# Reshaping a nanobody against an Aenigmarchaeota phage protein

The target was a phage protein from unclassified Aenigmarchaeota, and the sequence used may be just one domain of it.

Target sequence: MKELIGRLEDEPIKKVKFTRGTVSLEYDGKKLKNRIVIEEHETFVGRWDIDINAVYVDNDLDELDMQAVAVHETIEKYVSQKYDLDPYKEAHYIATVKEREFLKRHRKDWKSHQIKVGKVWRKEAKRTY

Starting nanobody (VHH), 125 residues: QVQLQESGGGLVQAGGSLRLSCAASGRTSSILQMGWFRQAPGKEREFVAAILWSDGDTKYVDSVKGRFTISRDNSKNTVYLEMNSLKPEDTAVYYCGASNSVAYGDPFPVPYNYWGQGTQVTVSS

Co-folded model of the target and the binder:
């Protein structure tokens, strides 16, 4: 477990592309691709569903922030399913590291991104609960 | 595709107890959490309690904390809501829900994709 998490944390994302409503990237020796579905009512910033070949992102985010969330969801889905990692613990942690790595490459401030994400999350949480 | 069937509702005196059950069938391997919601006449459906399928972590609405307990039996794909110290304001149709979604960050909240038909709980004063 600890060695696996360390390896996955250190494994870089590569060749990240956003084309025709799709995110694609290379990670862990695999080519990962998901359709990006933009939603306003049920996304809670971002989500993925079991058995659906898509990731969902909230339309209240700016494009770069949406792209970072799409990277997060793609990585989280992959490591959760391939390695049976808890999507709210180890998989979420790894996905957050890759989300931050993506933003750093695009010179986007991590704290600024987290503030925007937090505002969207709190808005959706009040609407649902 | 998941089907949910609630049972255990009924009429009870204030201060009494009931235990609701919700059995899941179909593609139950897709379930990541289950929960209970309730709807009183003329009101919106409100969250009551939820439980994560992986580790059993729970969340409750403040008004039921200490009185209601959500639990699960993974071998039966069933969740329970043990309701104690019932009050007339707990009167509602109680709905079981299930989610196959992983939301960004916190598992509570998350969208619920499957719903049961509901079971009536009536608490007389």
């Amino acid at each position: 477990m600890k060695e696996l998490i360390g390896r996955l944390e250190d494994e870089p994302i590569k060749k990240v592309k956003f084309t025709r409503g799709t995110v694609s990237l290379e990670y862990d020796g695999k080519k990962l691709k998901n359709r990006i579905v933009i939603e306003e009512h049920e996304t809670f910033v971002g989500r993925w569903d079991i058995d659906i070949n898509a990731v969902y992102v909230d339309n209240d985010l700016d494009e770069l922030d949406m792209q970072a969330v799409a990277v997060h969801e793609t990585i989280e889905k992959y490591v959760s399913q391939k390695y049976d990692l808890d999507p709210y613990k180890e998989a979420h942690y790894i996905a957050t590291v890759k989300e931050r790595e993506f933003l750093k490459r695009h010179r986007k401030d991590w704290k600024s991104h987290q503030i925007k994400v937090g505002k969207v999350w709190r808005k959706e949480a009040k609407r649902t609960y | 595709q998941v089907q949910l069937q609630e049972s255990g509702g009924g009429l009870v005196q204030a201060g009494g107890s009931l235990r609701l059950s919700c059995a899941a069938s179909g593609r139950t391997s897709s379930i990541l959490q289950m929960g209970w919601f309730r709807q009183a006449p003329g009101k919106e459906r409100e969250f009551v309690a939820a439980i994560l399928w992986s580790d059993g972590d729970t969340k409750y609405v403040d008004s039921v904390k200490g009185r209601f307990t959500i639990s699960r039996d993974n071998s039966k794909n069933t969740v329970y809501l043990e309701m104690n110290s019932l009050k007339p304001e707990d009167t509602a149709v109680y709905y079981c829900g299930a989610s196959n979604s992983v939301a960004y960050g916190d598992p509570f909240p998350v969208p619920y994709n499957y719903w049961g038909q509901g079971t009536q709980v009536t608490v007389s004063s």

The site combined a strand, target Val45 to Asp49, with neighboring helices and loops. The nanobody's CDR3 paired with this strand through backbone hydrogen bonds, while CDR1 and CDR2 met the target's loops. Numbering runs sequentially along each chain, not by an antibody scheme.

All structures, and all verdicts on whether binding rose, fell or held, came from calculation rather than experiment. Each variant was built on, and compared with, the incumbent, meaning the leading design at that point. Substitutions always refer to the nanobody.

## 1. D106E and F108L

In CDR3, Asp106 rested against target Trp121, and Phe108 grazed target Tyr129. Computed binding went down with the two substitutions, so the starting design remained the incumbent.

Glu106 still met Trp121, and Leu108 brushed both target rings, but the nanobody's Pro111 lost contact with target Phe44. The pair may have unsettled the loop without adding a firm contact in return.

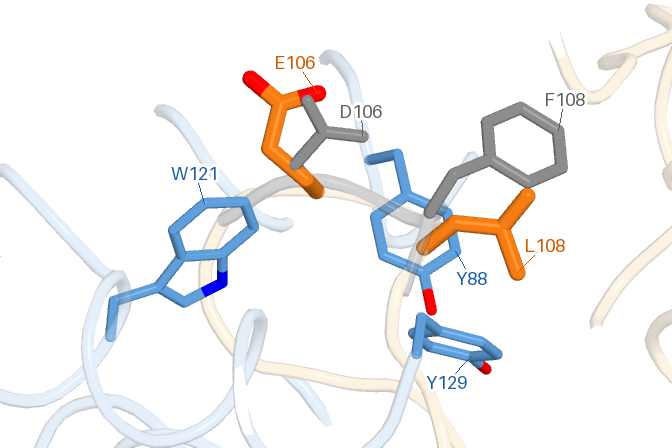
D106E and F108L near target Tyr88, Trp121 and Tyr129, with old side chains in gray, new ones in orange and target residues in blue. Here and below, any dashes link polar atoms that lie close in one sampled model; the text goes by what most predictions agree on, which may be fewer bonds.

## 2. N100M and V102I

Both CDR3 positions hydrogen-bonded to the target backbone, Asn100 at Ile50 and Val102 at Trp48. The valine side chain also lay against target Trp48, Pro87 and Tyr88. The calculation strongly disfavored this variant.

No reliable binding geometry emerged. Isoleucine may have crowded the space around position 102, though the methionine could also have been responsible.

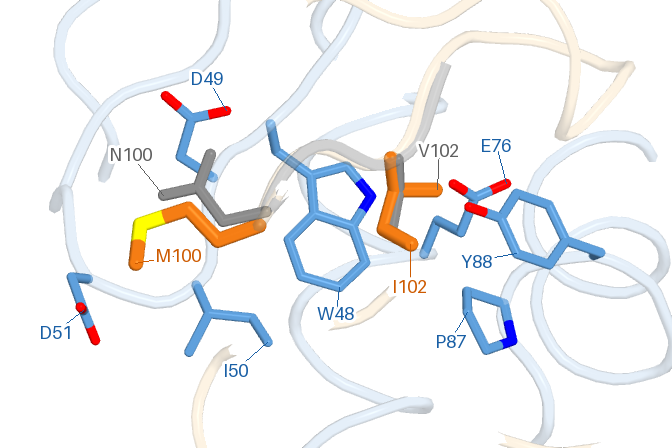
V102I and N100M with target Trp48, Asp49, Ile50, Asp51, Pro87 and Tyr88.

## 3. V102F and D106N

Here Val102, enclosed by target Trp48, Pro87 and Tyr88, became aromatic, and Asp106, beside target Trp121, lost its charge. Computed binding fell sharply.

Again the nanobody could not be placed with confidence. Both variants that enlarged residue 102 had now fared badly, hinting at limited room, although each carried a second substitution.

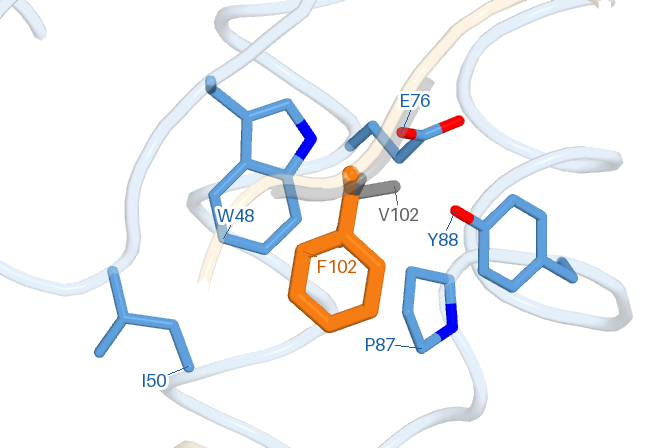
V102F among target Trp48, Ile50, Glu76, Pro87 and Tyr88.

## 4. N100Y and S101N

Asn100 paired with the backbone of target Ile50, and its CDR3 neighbor Ser101 hydrogen-bonded to target Asp49. Computed binding went up, and this variant became the incumbent.

Tyr100 kept the backbone bond and leaned against target Ile50 and Asp51. Asn101 lay against target Asp49 and hydrogen-bonded to both it and Arg47, as suits an amide that can donate and accept. Either substitution could have supplied the gain.

The nanobody also settled into a different position. Its Leu52 reached target Tyr88, Ala103 reached target Phe44, and Tyr104 added a backbone bond to target Val45. Asp106 left target Trp121, while Asp55 gave up both a salt bridge to target Lys89 and an unfavorable closeness to target Asp86.

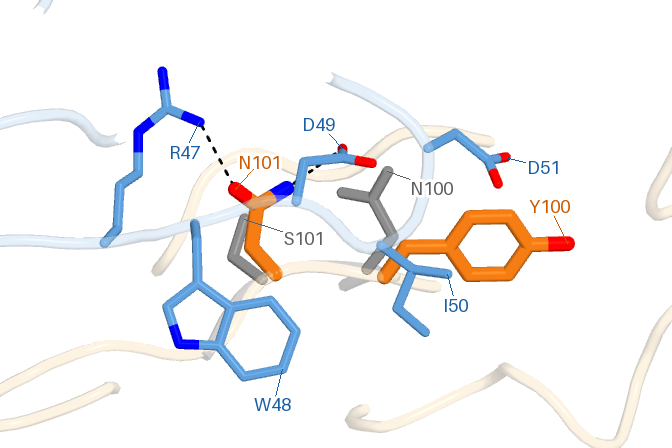
S101N and N100Y alongside target Arg47, Trp48, Asp49, Ile50 and Asp51.

## 5. V102A

This substitution trimmed the CDR3 valine that touched target Trp48, Pro87 and Tyr88. The calculation favored it, and Ala102 joined Tyr100 and Asn101 in the incumbent.

Alanine retained the backbone bond to Trp48 and the contacts with Trp48 and Pro87. It no longer reached Tyr88, but the nanobody's Leu32 now met Trp48. A smaller side chain probably let the surfaces fit more closely, so giving up a contact need not be costly.

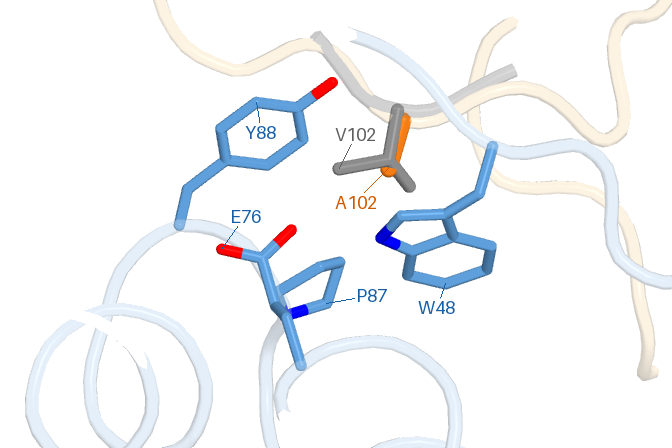
V102A with target Trp48, Glu76, Pro87 and Tyr88.

## 6. R27Q and K59V

Arg27 in CDR1 formed a salt bridge with target Asp51, whereas Lys59 in CDR2 only skimmed target Tyr129. A large drop in computed binding followed, and the incumbent stood.

Neither new residue held a lasting contact with the target. Leaving Asp51 without its positive partner was a plausible cause, but the valine's share could not be separated.

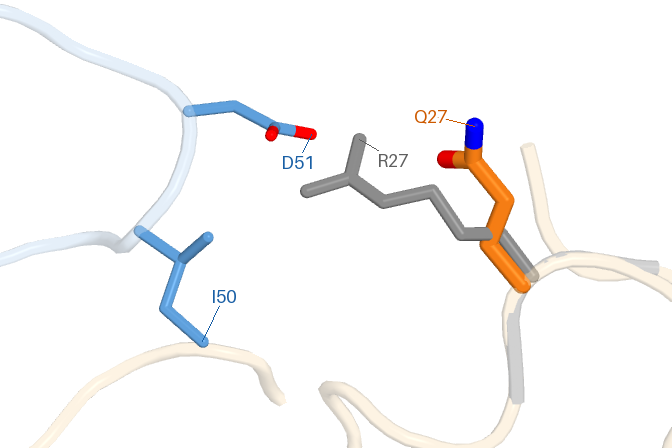
R27Q near target Ile50 and Asp51.

## 7. Y104N and G105Y

Tyr104 in CDR3 bonded to the backbone of target Val45 and Gly46, nestled among the helical residues Val69, His72, His92, Glu99 and Val117, and hydrogen-bonded to Glu99. Gly105 lightly touched target Thr43, Phe44 and Trp121. The pair was heavily disfavored by the calculation.

The modelling found no dependable complex. Moving the tyrosine along by one residue probably emptied a pocket while adding bulk where little would fit.

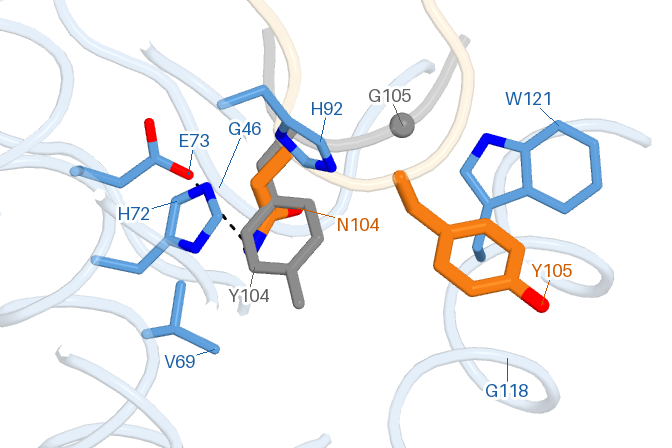
Y104N and G105Y with target Gly46, Val69, His72, Glu73, His92 and Trp121.

## 8. G105M

This time Gly105, at the edge of target Thr43, Phe44 and Trp121, was changed alone. Computed binding went far down.

Met105 lay against Trp121, and the nanobody's Tyr104 and Pro109 picked up target Glu73 and Thr128, respectively. However, Tyr104 lost target His92 and its backbone bond to target Val45, and Asp106 lost a backbone bond to target Thr43. The added side chain seems to have pulled the loop out of alignment, at a cost the new contacts could not repay.

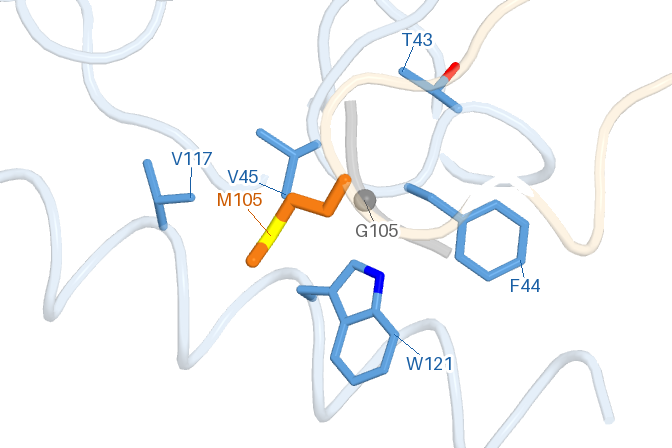
G105M beside target Thr43, Phe44, Val45, Val117 and Trp121.

## 9. Y104I

Isoleucine replaced the CDR3 tyrosine that bridged the target's strand and helices and hydrogen-bonded to target Glu99. The calculation came out strongly against it.

No convincing bound arrangement remained, and here a single substitution was responsible. Hydrophobicity alone was apparently insufficient: like asparagine, isoleucine lacks the flat ring and the distant hydroxyl that reached Glu99.

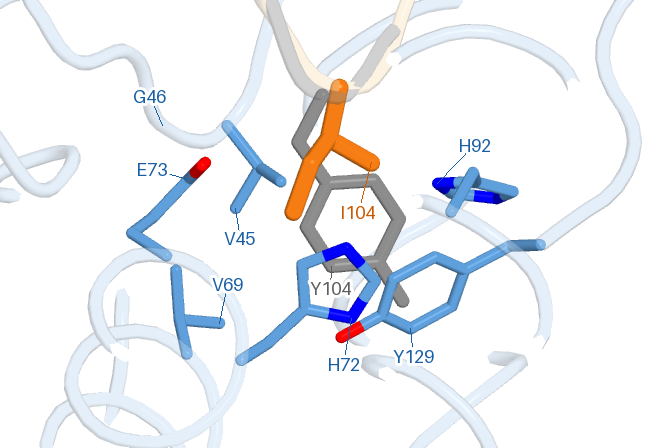
Y104I among target Val45, Gly46, Val69, His72, Glu73 and His92.

## 10. R27G and Y100R

Both old residues met target Asp51, Arg27 through its salt bridge and Tyr100 by lying across it and Ile50. Computed binding was essentially unchanged, and the incumbent was kept.

Gly27 made no persistent contact, but Arg100 preserved the tyrosine's contacts and formed its own salt bridge to Asp51. The nanobody's Tyr114 also hydrogen-bonded to Asp51 and Pro109 gained target Phe44, while Leu32 lost target Ile50. CDR3 had apparently taken over the charge pairing from CDR1.

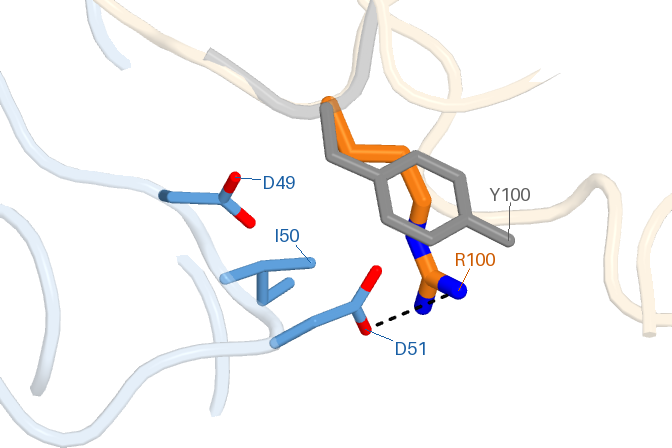
Y100R with target Asp49, Ile50 and Asp51.

## 11. S54A and V110A

Ser54 in CDR2 hydrogen-bonded to target Asp86, and Val110 in CDR3 made glancing contact with target Phe44. With alanine at both positions, computed binding declined steeply.

Ala54 merely brushed Asp86, and Ala110 had no consistent partner. The nanobody's Pro111 gained Phe44, and Asp55 met target Lys89 but also came close to the negative Asp86. Trading a hydrogen bond for charge repulsion could explain the decline, though Val110 may also have mattered.

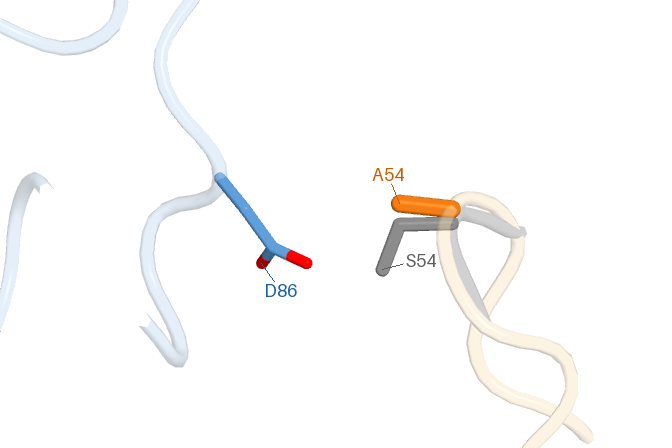
S54A next to target Asp86.

## 12. L52T and G105W

Leu52 in CDR2 sat against target Tyr88, while Gly105 lay lightly against target Thr43, Phe44 and Trp121. This combination was strongly disfavored by the calculation.

The nanobody's placement became uncertain. Since methionine alone had been costly at position 105, the bulkier tryptophan was the likelier cause, leaving the threonine's effect unknown.

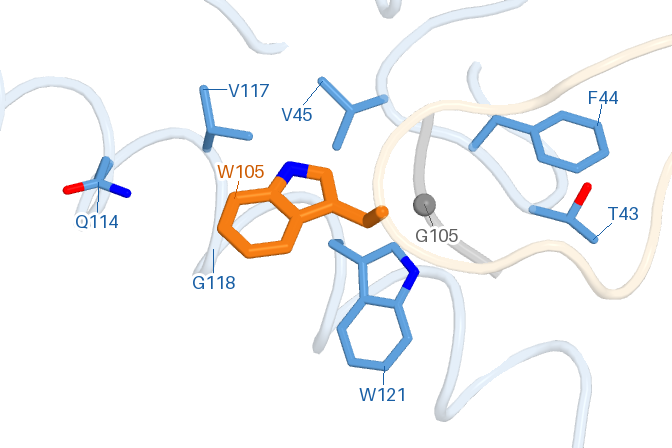
G105W with target Thr43, Phe44, Val45, Val117, Gly118 and Trp121.

## 13. L52Y and P107L

These substitutions altered two neighbors of target Tyr88, Leu52 from CDR2 and Pro107 from CDR3. Computed binding dropped a long way.

There was no trustworthy complex to inspect. Larger side chains may have crowded Tyr88, or losing proline's rigidity may have loosened CDR3.

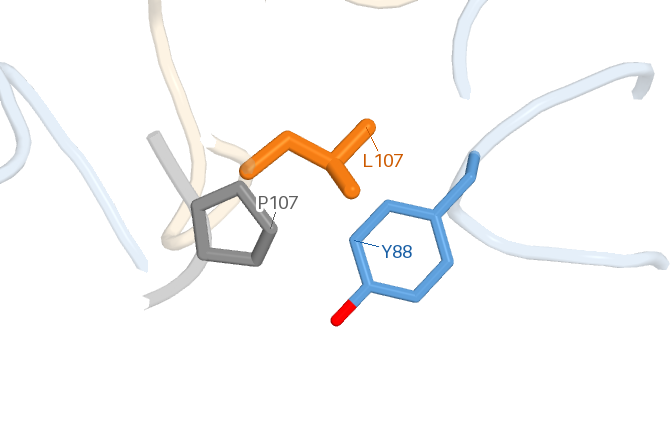
P107L beside target Tyr88.

## 14. R27A and A102S

Arg27 supplied the salt bridge to target Asp51, and Ala102 fitted against target Trp48 and Pro87. The variant lost a great deal of computed binding.

Ser102 kept alanine's contacts and added a hydrogen bond to target Glu76, while Ala27 made no stable contact. As in variant 6, nothing replaced the salt bridge. Putting a hydroxyl in largely nonpolar surroundings may have cost something too.

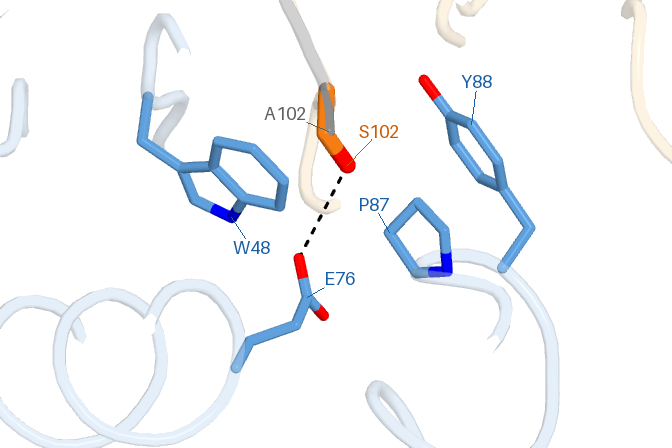
A102S with target Trp48, Glu76, Pro87 and Tyr88.

## 15. L32I and D55S

Leu32 in CDR1 contacted target Trp48 and Ile50, and Asp55 in CDR2 only grazed target Lys89. The calculation favored the pair, and both substitutions passed into the incumbent.

Ile32 touched the same residues as leucine, Ser55 brushed target Asp86 and Lys89, and the framework's Phe47 gained contact with target Tyr129. Removing a negative charge near Asp86 may have helped, as may isoleucine's shape, but these modest contact changes did not settle the cause.

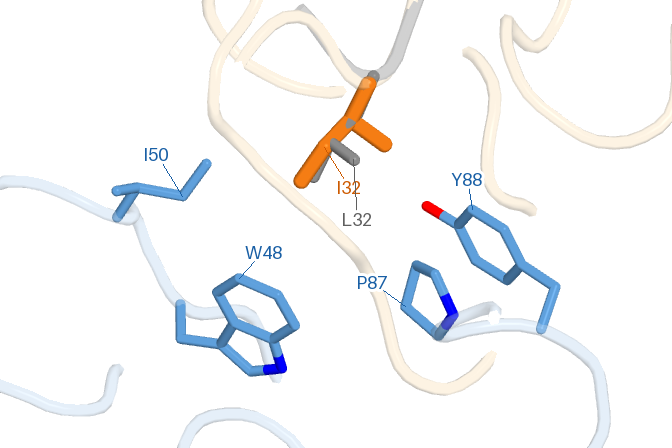
L32I with target Trp48, Ile50, Pro87 and Tyr88.

## 16. K59R

In the new incumbent, Lys59 of CDR2 rested against target Tyr129. Swapping it for arginine left computed binding about level, so lysine stayed.

Arg59 made the same contact. Both side chains are long and positive, and either could presumably lie along the aromatic ring.

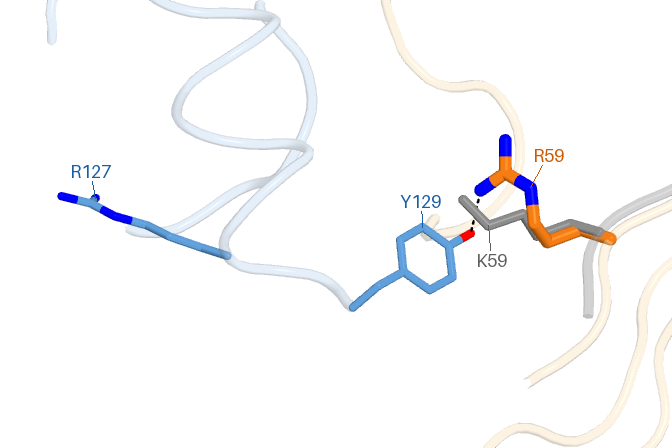
K59R near target Arg127 and Tyr129.

## 17. N101S and P109A

In CDR3, Asn101 hydrogen-bonded to target Arg47 and Asp49, and Pro109 touched target Phe44. Computed binding went down, leaving the incumbent in place.

Ser101 kept only the bond to Asp49. Ala109 met target Thr43 and Phe44, but the nanobody's Phe47 lost target Tyr129. The result fitted a role for asparagine's bridging bonds, although losing the proline could have contributed.

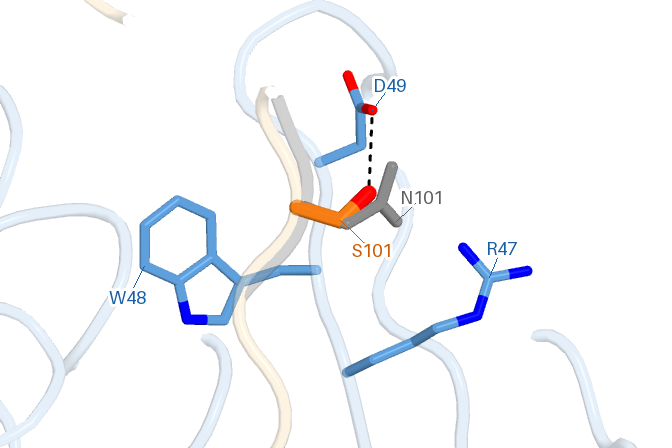
N101S with target Arg47, Trp48 and Asp49.

## 18. K59I and N101R

Lys59 lay along target Tyr129, and Asn101 spanned target Arg47 and Asp49. The calculation disfavored this variant by a wide margin.

Ile59 lost its hold on the target. Arg101 formed a salt bridge with Asp49 but brought its positive charge close to Arg47, which also lost contact with the nanobody's Pro111. New contacts from Phe37 to target Tyr129 and from Ala102 to target Tyr88 did not compensate. A neutral amide probably suited this oppositely charged pair better, though the branched residue at 59 may have shared the blame.

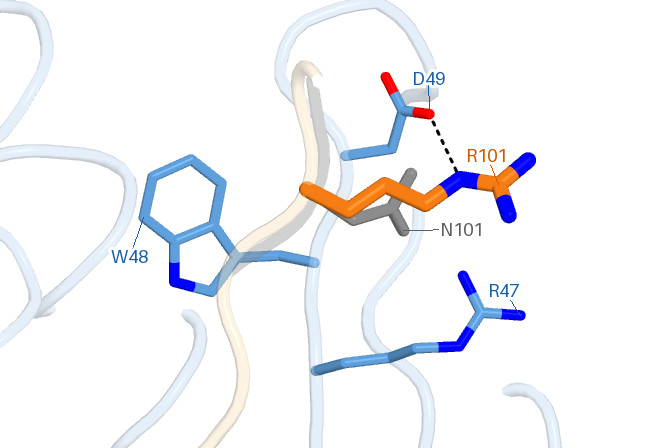
N101R with target Arg47, Trp48 and Asp49.

## The final design

The overall best was variant 15, carrying L32I, D55S, N100Y, S101N and V102A. Its computed binding was far above that of the start, and its interface was predicted with confidence.

Final sequence: QVQLQESGGGLVQAGGSLRLSCAASGRTSSIIQMGWFRQAPGKEREFVAAILWSSGDTKYVDSVKGRFTISRDNSKNTVYLEMNSLKPEDTAVYYCGASYNAAYGDPFPVPYNYWGQGTQVTVSS

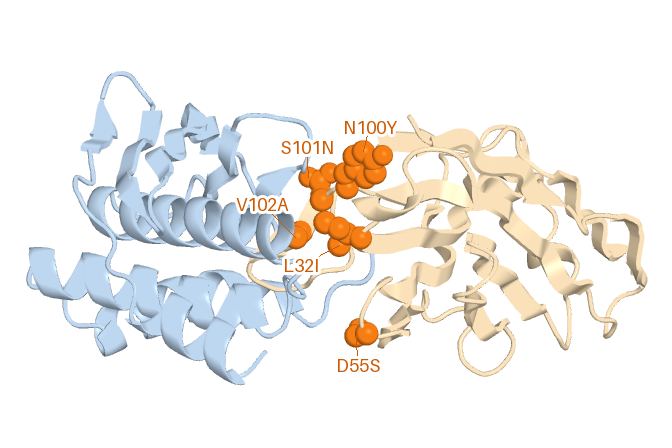
The final complex, with the target in pale blue, the nanobody in pale orange and side chains that differ from the start as orange spheres.

## What this target wants from a binder

The predictions favored a CDR3 whose backbone paired with the target from Thr43 to Ile50. Single substitutions gave the clearest guidance: tyrosine at 104 to reach between the helices to target Glu99, glycine at 105, and alanine rather than valine at 102, beside target Trp48 and Pro87.

Paired substitutions gave more tentative support to tyrosine at 100, asparagine at 101 bridging target Arg47 and Asp49, and an arginine for target Asp51, supplied from position 27 or 100. Around this core, the favored design had Ile32 against target Trp48 and Ile50, Leu52 and Pro107 against target Tyr88, Ser54 bonded to target Asp86, and a neutral Ser55. Lysine or arginine served equally at 59, beside target Tyr129.

The predictions argued against replacing Tyr104, adding bulk at 102 or 105, and, less certainly, leaving target Asp51 unpaired or placing like charges beside target Arg47 or Asp86. New side-chain contacts were not enough when the loop's backbone pairing suffered.